A helical minibinder against a DUF4087 domain-containing protein

This site on a DUF4087 domain-containing protein from Pseudomonadota posed a problem of mixed chemistry. Its strands and loops carried acidic, basic and small polar side chains, interspersed with a few nonpolar ones. A binder covering such a surface has to make up for the water it displaces from polar groups while also fitting the nonpolar patches.

Target sequence: MIGRSVAAAAATLIFAAGVAMAQQPGSAQRCGWLDNPSPGNASLYDRDGEWTIAVQGGHQAKGDWPPPYKAGEWRKSGNGSYGYGCACMTVKVDAEEKNVIEIVSAKARPLAACRKDKALSEVEKTLR

Starting binder sequence: GLAAFAPFFDEETRQQLRGIRRMVKIKLRHWERKSKRGLTTEEAEAYIRALRFAARELDEALA

The predicted pose of the binder on its target:
Amino acid sequence: MIGRSVAAAAATLIFAAGVAMAQQPGSAQRCGWLDNPSPGNASLYDRDGEWTIAVQGGHQAKGDWPPPYKAGEWRKSGNGSYGYGCACMTVKVDAEEKNVIEIVSAKARPLAACRKDKALSEVEKTLR
Amino acid sequence: GLAAFAPFFDEETRQQLRGIRRMVKIKLRHWERKSKRGLTTEEAEAYIRALRFAARELDEALA
């Protein structure tokens, strides 16, 4: 007479899998100042601002950086080989955090390439 | 502050301080972005305050 424990539970697991597998943005070329003033700290400054490549104790991009630079293409700032240079990089980014997730490739550029871009030449003043 | 010693810095020292300033500012901007999103602990907030202080000291000394 009273056995109507129907059907209760079967509908429970409809959905956890479709949740926001929001994709990272695809890779794009970004060109600007690669600033690497010290071990494990680096950023790329392009026309959209600063993208963090690495911070000691924090974010670390996958991939290799810096690219090899020729004499005169890298401006030393401080002791040793640390400094900054102009680069174009193919990167995957996290736009919300302003992080570089992965460096797919990187290419050194002459300093003049960044200096003739007005958006980038003002940034160099902060790197000297 | 550090600026009081700036007249005694040679160019090599100033160059090293510029590198340190850029390191401090990279760290500061990274952690400030996390702080704006509410993604920081109390310890991280204290670190941000220390980084701000260091950045100000370095800016003044290298002005």

The 63-residue binder met the target with its second helix, from Gln15 to Arg37. All structures and binding outcomes here came from computation, and none was measured. Each step placed one mutation in the template, meaning the best design up to that point, and was judged against it.

Step 1. R29P replaced a binder arginine that hydrogen-bonded to target Tyr45 and formed a salt bridge with Glu50. Predicted binding was much weaker, and the mutation was dropped. No reliable bound structure emerged. Proline can make neither side-chain interaction and, lacking a backbone NH, probably also distorted the helix.

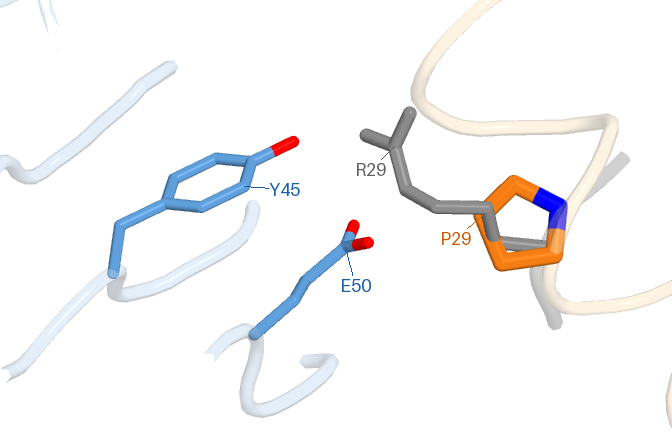
R29P beside target Tyr45 and Glu50, with the old side chain in gray, the new one in orange and target residues in blue. In every panel, a dashed line is a polar contact in that particular model; some don't hold up in repeat predictions, and the text doesn't count them.

Step 2. M23L changed a methionine that lay against target Ser38 and Asn41. The variant was predicted to bind much more weakly and was set aside. Its placement on the target was uncertain. Although both residues are nonpolar, branched leucine may have fitted poorly where slender, flexible methionine could follow the loop.

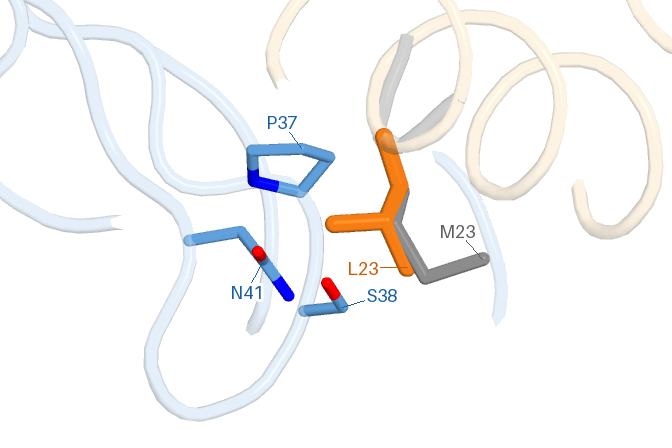
M23L overlaid on the template's pose, near target Pro37, Ser38 and Asn41.

Step 3. Q15E altered a glutamine that touched target Ser77 and Gly78 and hydrogen-bonded to the backbone of Lys76 and Gly78. Predicted binding was stronger, and this variant became the template. Glu15 gave up those hydrogen bonds, stayed against Ser77 and formed a salt bridge with target Arg75. A negative charge plausibly suited this basic stretch of the target.

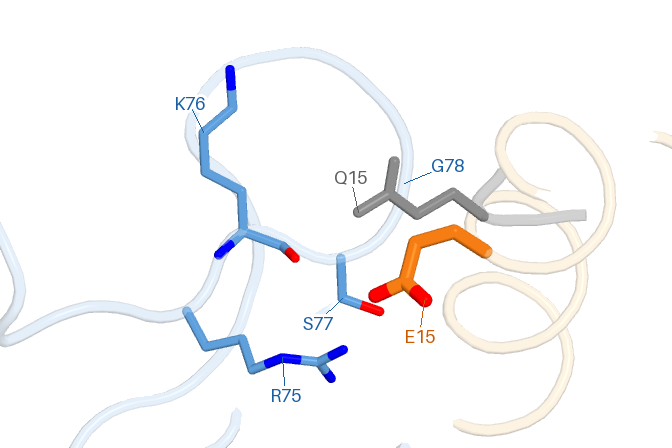
Q15E with target Arg75, Lys76, Ser77 and Gly78.

Step 4. K27M exchanged a lysine that rested on target Asn41 and Val55. The design was predicted to bind more weakly, so lysine stayed. Met27 touched only Val55. Elsewhere, binder His30 lost contact with target His59, while binder Arg21 gained a hydrogen bond to the backbone of target Arg128. Lysine's polar tip may have suited this partly polar patch better.

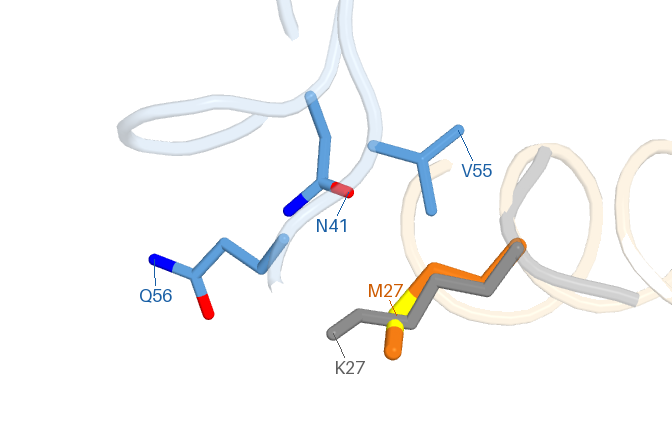
K27M with target Asn41, Val55 and Gln56.

Step 5. H30L put leucine in place of a histidine that contacted target Val55 and His59. Predicted binding was far weaker, and the template was kept. The complex could not be modelled with confidence. Leucine offers neither a flat ring nor a polar group, and this position may have needed one or both.

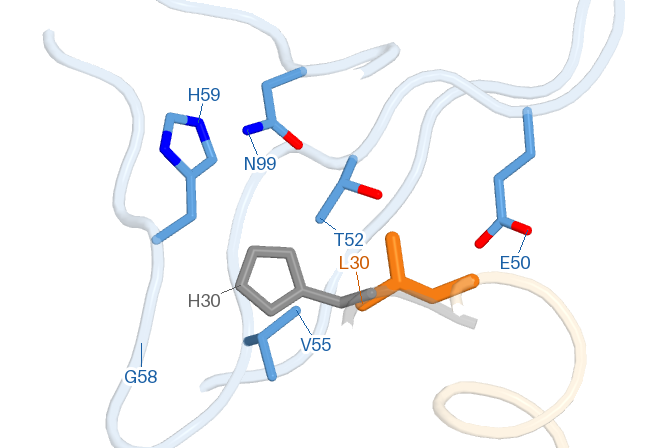
H30L near target Thr52, Val55, Gly58 and His59.

Step 6. R22E reversed the charge of an arginine that formed a salt bridge with target Asp35, lay against Pro37 and Leu127, and hydrogen-bonded to Ser77 and the Leu127 backbone. The variant was predicted to bind far more weakly and was discarded. It had no dependable binding geometry. Glutamate probably repelled Asp35 and could not donate the hydrogen bonds that arginine had supplied.

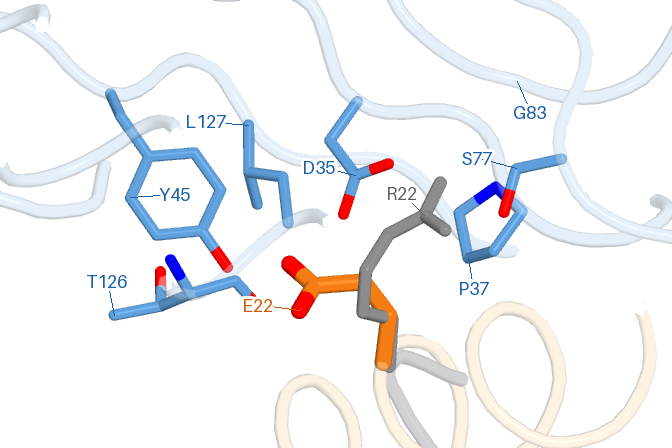
R22E overlaid on the template's pose, near target Asp35, Pro37, Ser77 and Leu127.

Step 7. I26N changed an isoleucine seated on target Pro37, Ala42 and Ser43, in the middle of the interface. Predicted binding became much weaker, so isoleucine remained. The modelled complex was too uncertain to show new contacts. Asparagine is similar in size, but its amide was probably costly to bury against proline and alanine.

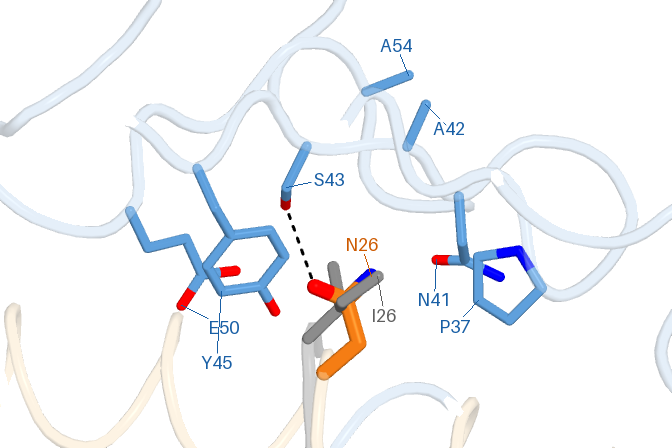
I26N among target Pro37, Asn41, Ala42 and Ser43.

Step 8. R29W substituted tryptophan for the arginine paired with target Tyr45 and Glu50. This design was predicted to bind much more weakly and was not kept. No convincing bound arrangement appeared. Helices accommodate tryptophan far better than proline, so the two results together suggested a need for arginine's own interactions, although the ring's bulk may also have interfered.

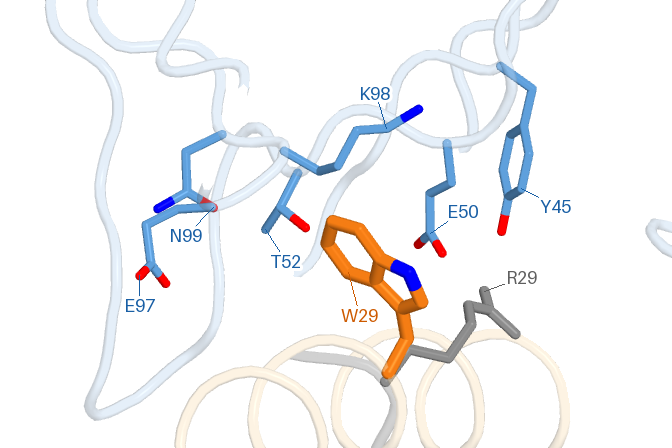
R29W overlaid on the template's pose, near target Tyr45, Glu50 and Thr52.

Step 9. I26T placed threonine where isoleucine covered target Pro37, Ala42 and Ser43. Much weaker binding was predicted, leaving the template as it was. The binder's position was poorly defined. Threonine shares isoleucine's branching next to the backbone but is shorter and bears a hydroxyl, so it probably supplied too little nonpolar surface.

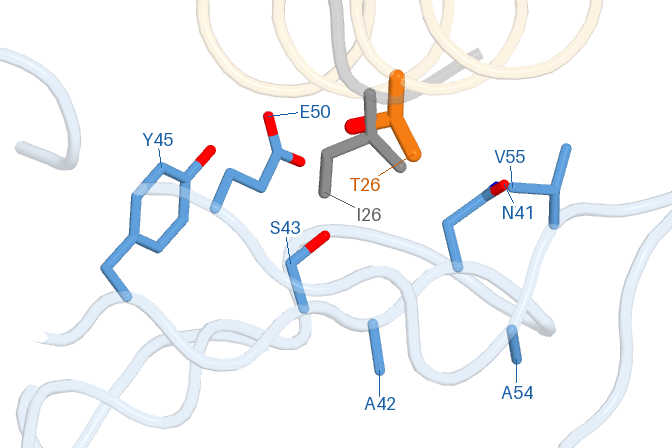
I26T near target Asn41, Ala42, Ser43 and Ala54.

Step 10. H30Y introduced tyrosine at the histidine that met target Val55 and His59. The variant was predicted to bind much more tightly and became the template. Tyr30 kept both contacts, reached target Thr52 and Gly58, and hydrogen-bonded to the His59 backbone. The longer aromatic side chain and its hydroxyl apparently outweighed two lost contacts, those of binder Glu15 with target Ser77 and binder Arg33 with target Lys98.

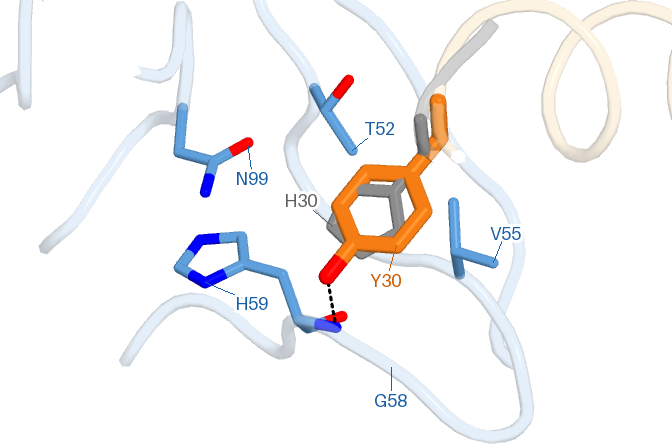
H30Y with target Thr52, Val55, Gly58 and His59.

Step 11. I26E replaced the isoleucine that now rested on target Pro37 and Ala42. Predicted binding was far weaker, and the mutation was rejected. There was no trustworthy structure to inspect. Burying a charge here was probably unfavorable, consistent with the results for asparagine and threonine.

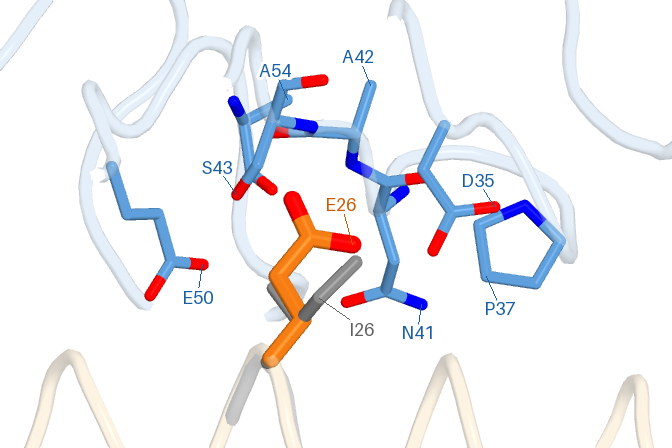
I26E overlaid on the template's pose, near target Asp35, Pro37, Ala42 and Glu50.

Step 12. I20T changed an isoleucine in the binding helix that had no consistent contact with the target. The design was predicted to bind more tightly and was adopted as the template. Thr20 also made no lasting contact, although binder Arg33 again touched target Lys98. The contacts did not clearly explain the gain, which may have come indirectly from how the helix sat.

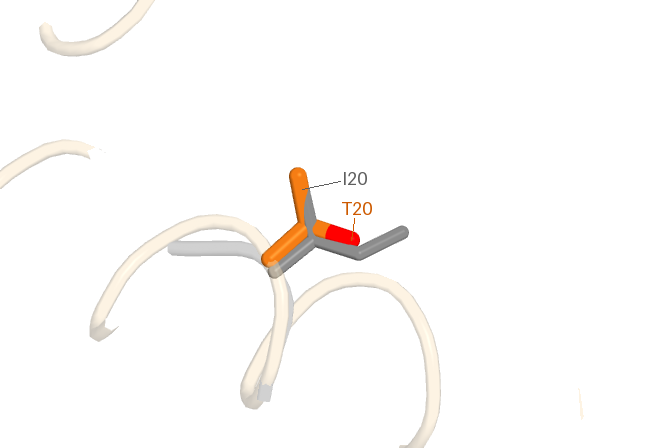
I20T on the binder, with no target residue near enough to be drawn.

Step 13. R21Q neutralized an arginine that only grazed target Arg128. Predicted binding was much weaker, so arginine was retained. Gln21 had no persistent target contact. Losing so marginal a contact did not account for so large an effect.

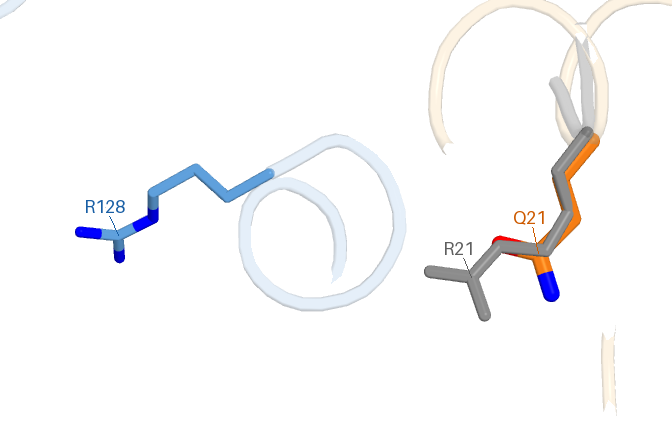
R21Q beside target Arg128.

Step 14. L39V shortened a leucine in a binder loop that lightly brushed target Glu97. Predicted binding was essentially unchanged, and the template kept leucine. Val39 made no regular contact with the target, while binder Trp31 gained contacts with target Gly57 and Gly58. The loop position appeared peripheral, and the added contacts brought no evident net benefit.

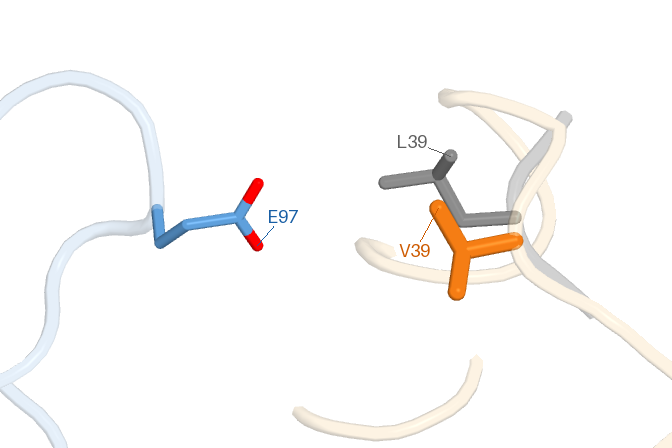
L39V beside target Glu97.

Step 15. E15R reversed the charge of the glutamate, which in this template touched target Ser77 but no longer showed its salt bridge with Arg75. The variant was predicted to bind more weakly, and glutamate stayed. Arg15 also touched Ser77, so direct contacts did not separate the two. A general preference for negative charge near target Arg75 and Lys76 would fit glutamate's advantage over both glutamine and arginine.

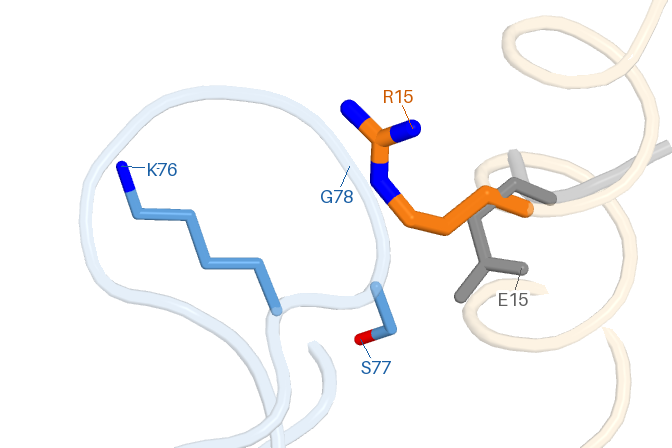
E15R with target Lys76, Ser77 and Gly78.

Step 16. R37L exchanged an arginine at the end of the helix that formed salt bridges with target Glu96 and Glu97. Weaker binding was predicted, and the mutation was left out. Leu37 touched both glutamates but could not pair with their charges, the likely cause of the decline. Packing was also lost between binder Arg22 and target Asp35, and between binder Ile26 and target Ser43.

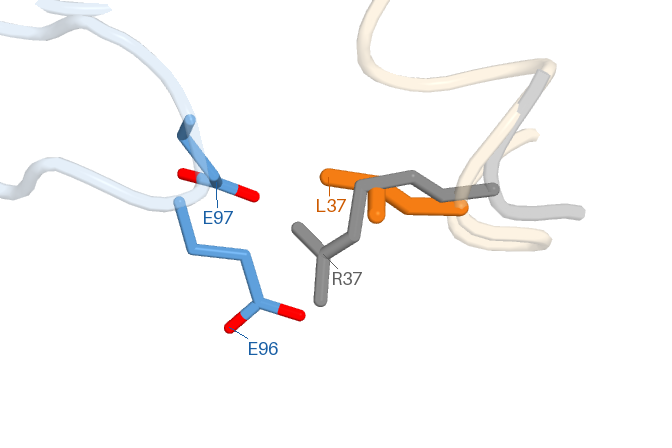
R37L with target Glu96 and Glu97.

Step 17. R22T put threonine in place of the arginine that engaged target Asp35, Pro37 and Leu127. The design was predicted to bind far more weakly and was not carried forward. Thr22 touched only Pro37, and binder Ile26 lost contact with target Ser43. A short, neutral side chain apparently could not replace the salt bridge to Asp35 or reach the Leu127 backbone.

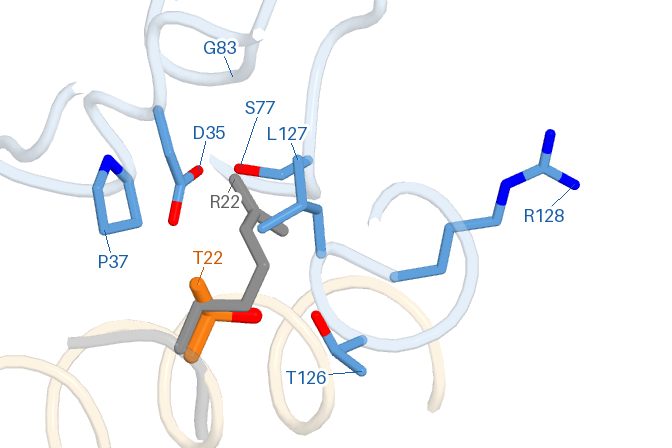
R22T near target Asp35, Pro37 and Leu127.

Step 18. Y30Q changed the tyrosine that spanned target Thr52, Val55, Gly58 and His59 and hydrogen-bonded to the His59 backbone. Predicted binding was much weaker, so tyrosine stayed. The variant could not be placed reliably. With both polar glutamine and nonpolar leucine disfavored, the aromatic ring shared by histidine and tyrosine seemed to be the important feature.

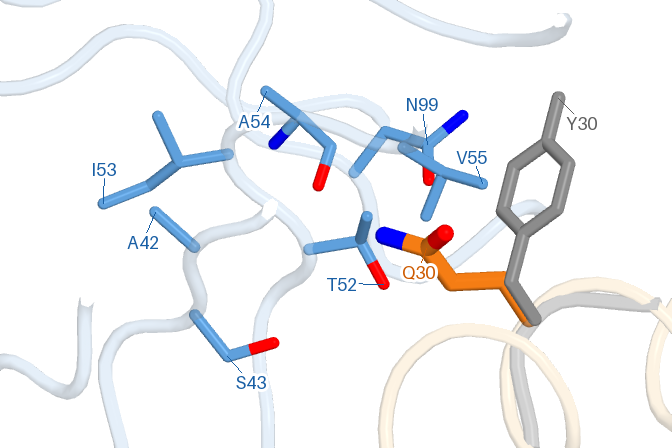
Y30Q overlaid on the template's pose, near target Thr52, Ala54 and Val55.

Step 19. R22F substituted phenylalanine for the arginine that paired with target Asp35, lay on Pro37 and hydrogen-bonded to the Leu127 backbone. The variant was predicted to bind much more weakly, and the template stood. Its bound structure remained unresolved. Taken with glutamate and threonine, this suggested that bulk alone could not stand in for arginine's combination of reach, positive charge and hydrogen-bond donors.

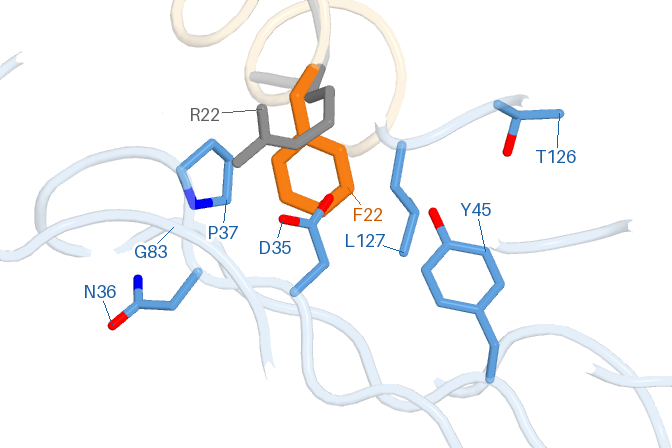
R22F overlaid on the template's pose, near target Asp35, Pro37, Tyr45 and Leu127.

The best design overall carried Q15E/I20T/H30Y and was predicted to bind much more tightly than the starting binder, with a confidently modelled interface.

Final binder sequence: GLAAFAPFFDEETREQLRGTRRMVKIKLRYWERKSKRGLTTEEAEAYIRALRFAARELDEALA

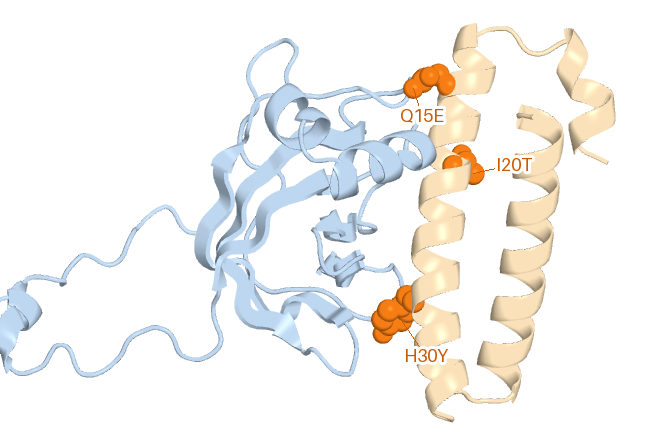
The whole final complex, with the target in pale blue, the binder in pale orange and the Q15E/I20T/H30Y side chains as orange spheres.

The predictions favored a helix with a nonpolar center and long basic side chains facing the target's acidic groups. At the center, binder Ile26 covered target Pro37, Ala42 and Ser43, and flexible binder Met23 lay along target Ser38 and Asn41. Binder position 30 favored an aromatic ring, with tyrosine the best of those tried, covering target Val55 and hydrogen-bonding to the His59 backbone. Arginine was preferred at binder position 22 for target Asp35, at 29 for target Glu50 and Tyr45, and, with less at stake, at 37 for target Glu96 and Glu97. Binder Arg33 and Lys34 also engaged target Glu97 but were never varied.

Elsewhere on the binder, the predictions favored glutamate at 15 and lysine at 27, along with threonine at 20 and arginine at 21, two preferences that the contacts left unexplained. The changes most worth avoiding, given their large cost in predicted binding, were a polar or charged residue at 26, leucine at 23, loss of the ring at 30, and replacement of arginine at 21, 22 or 29.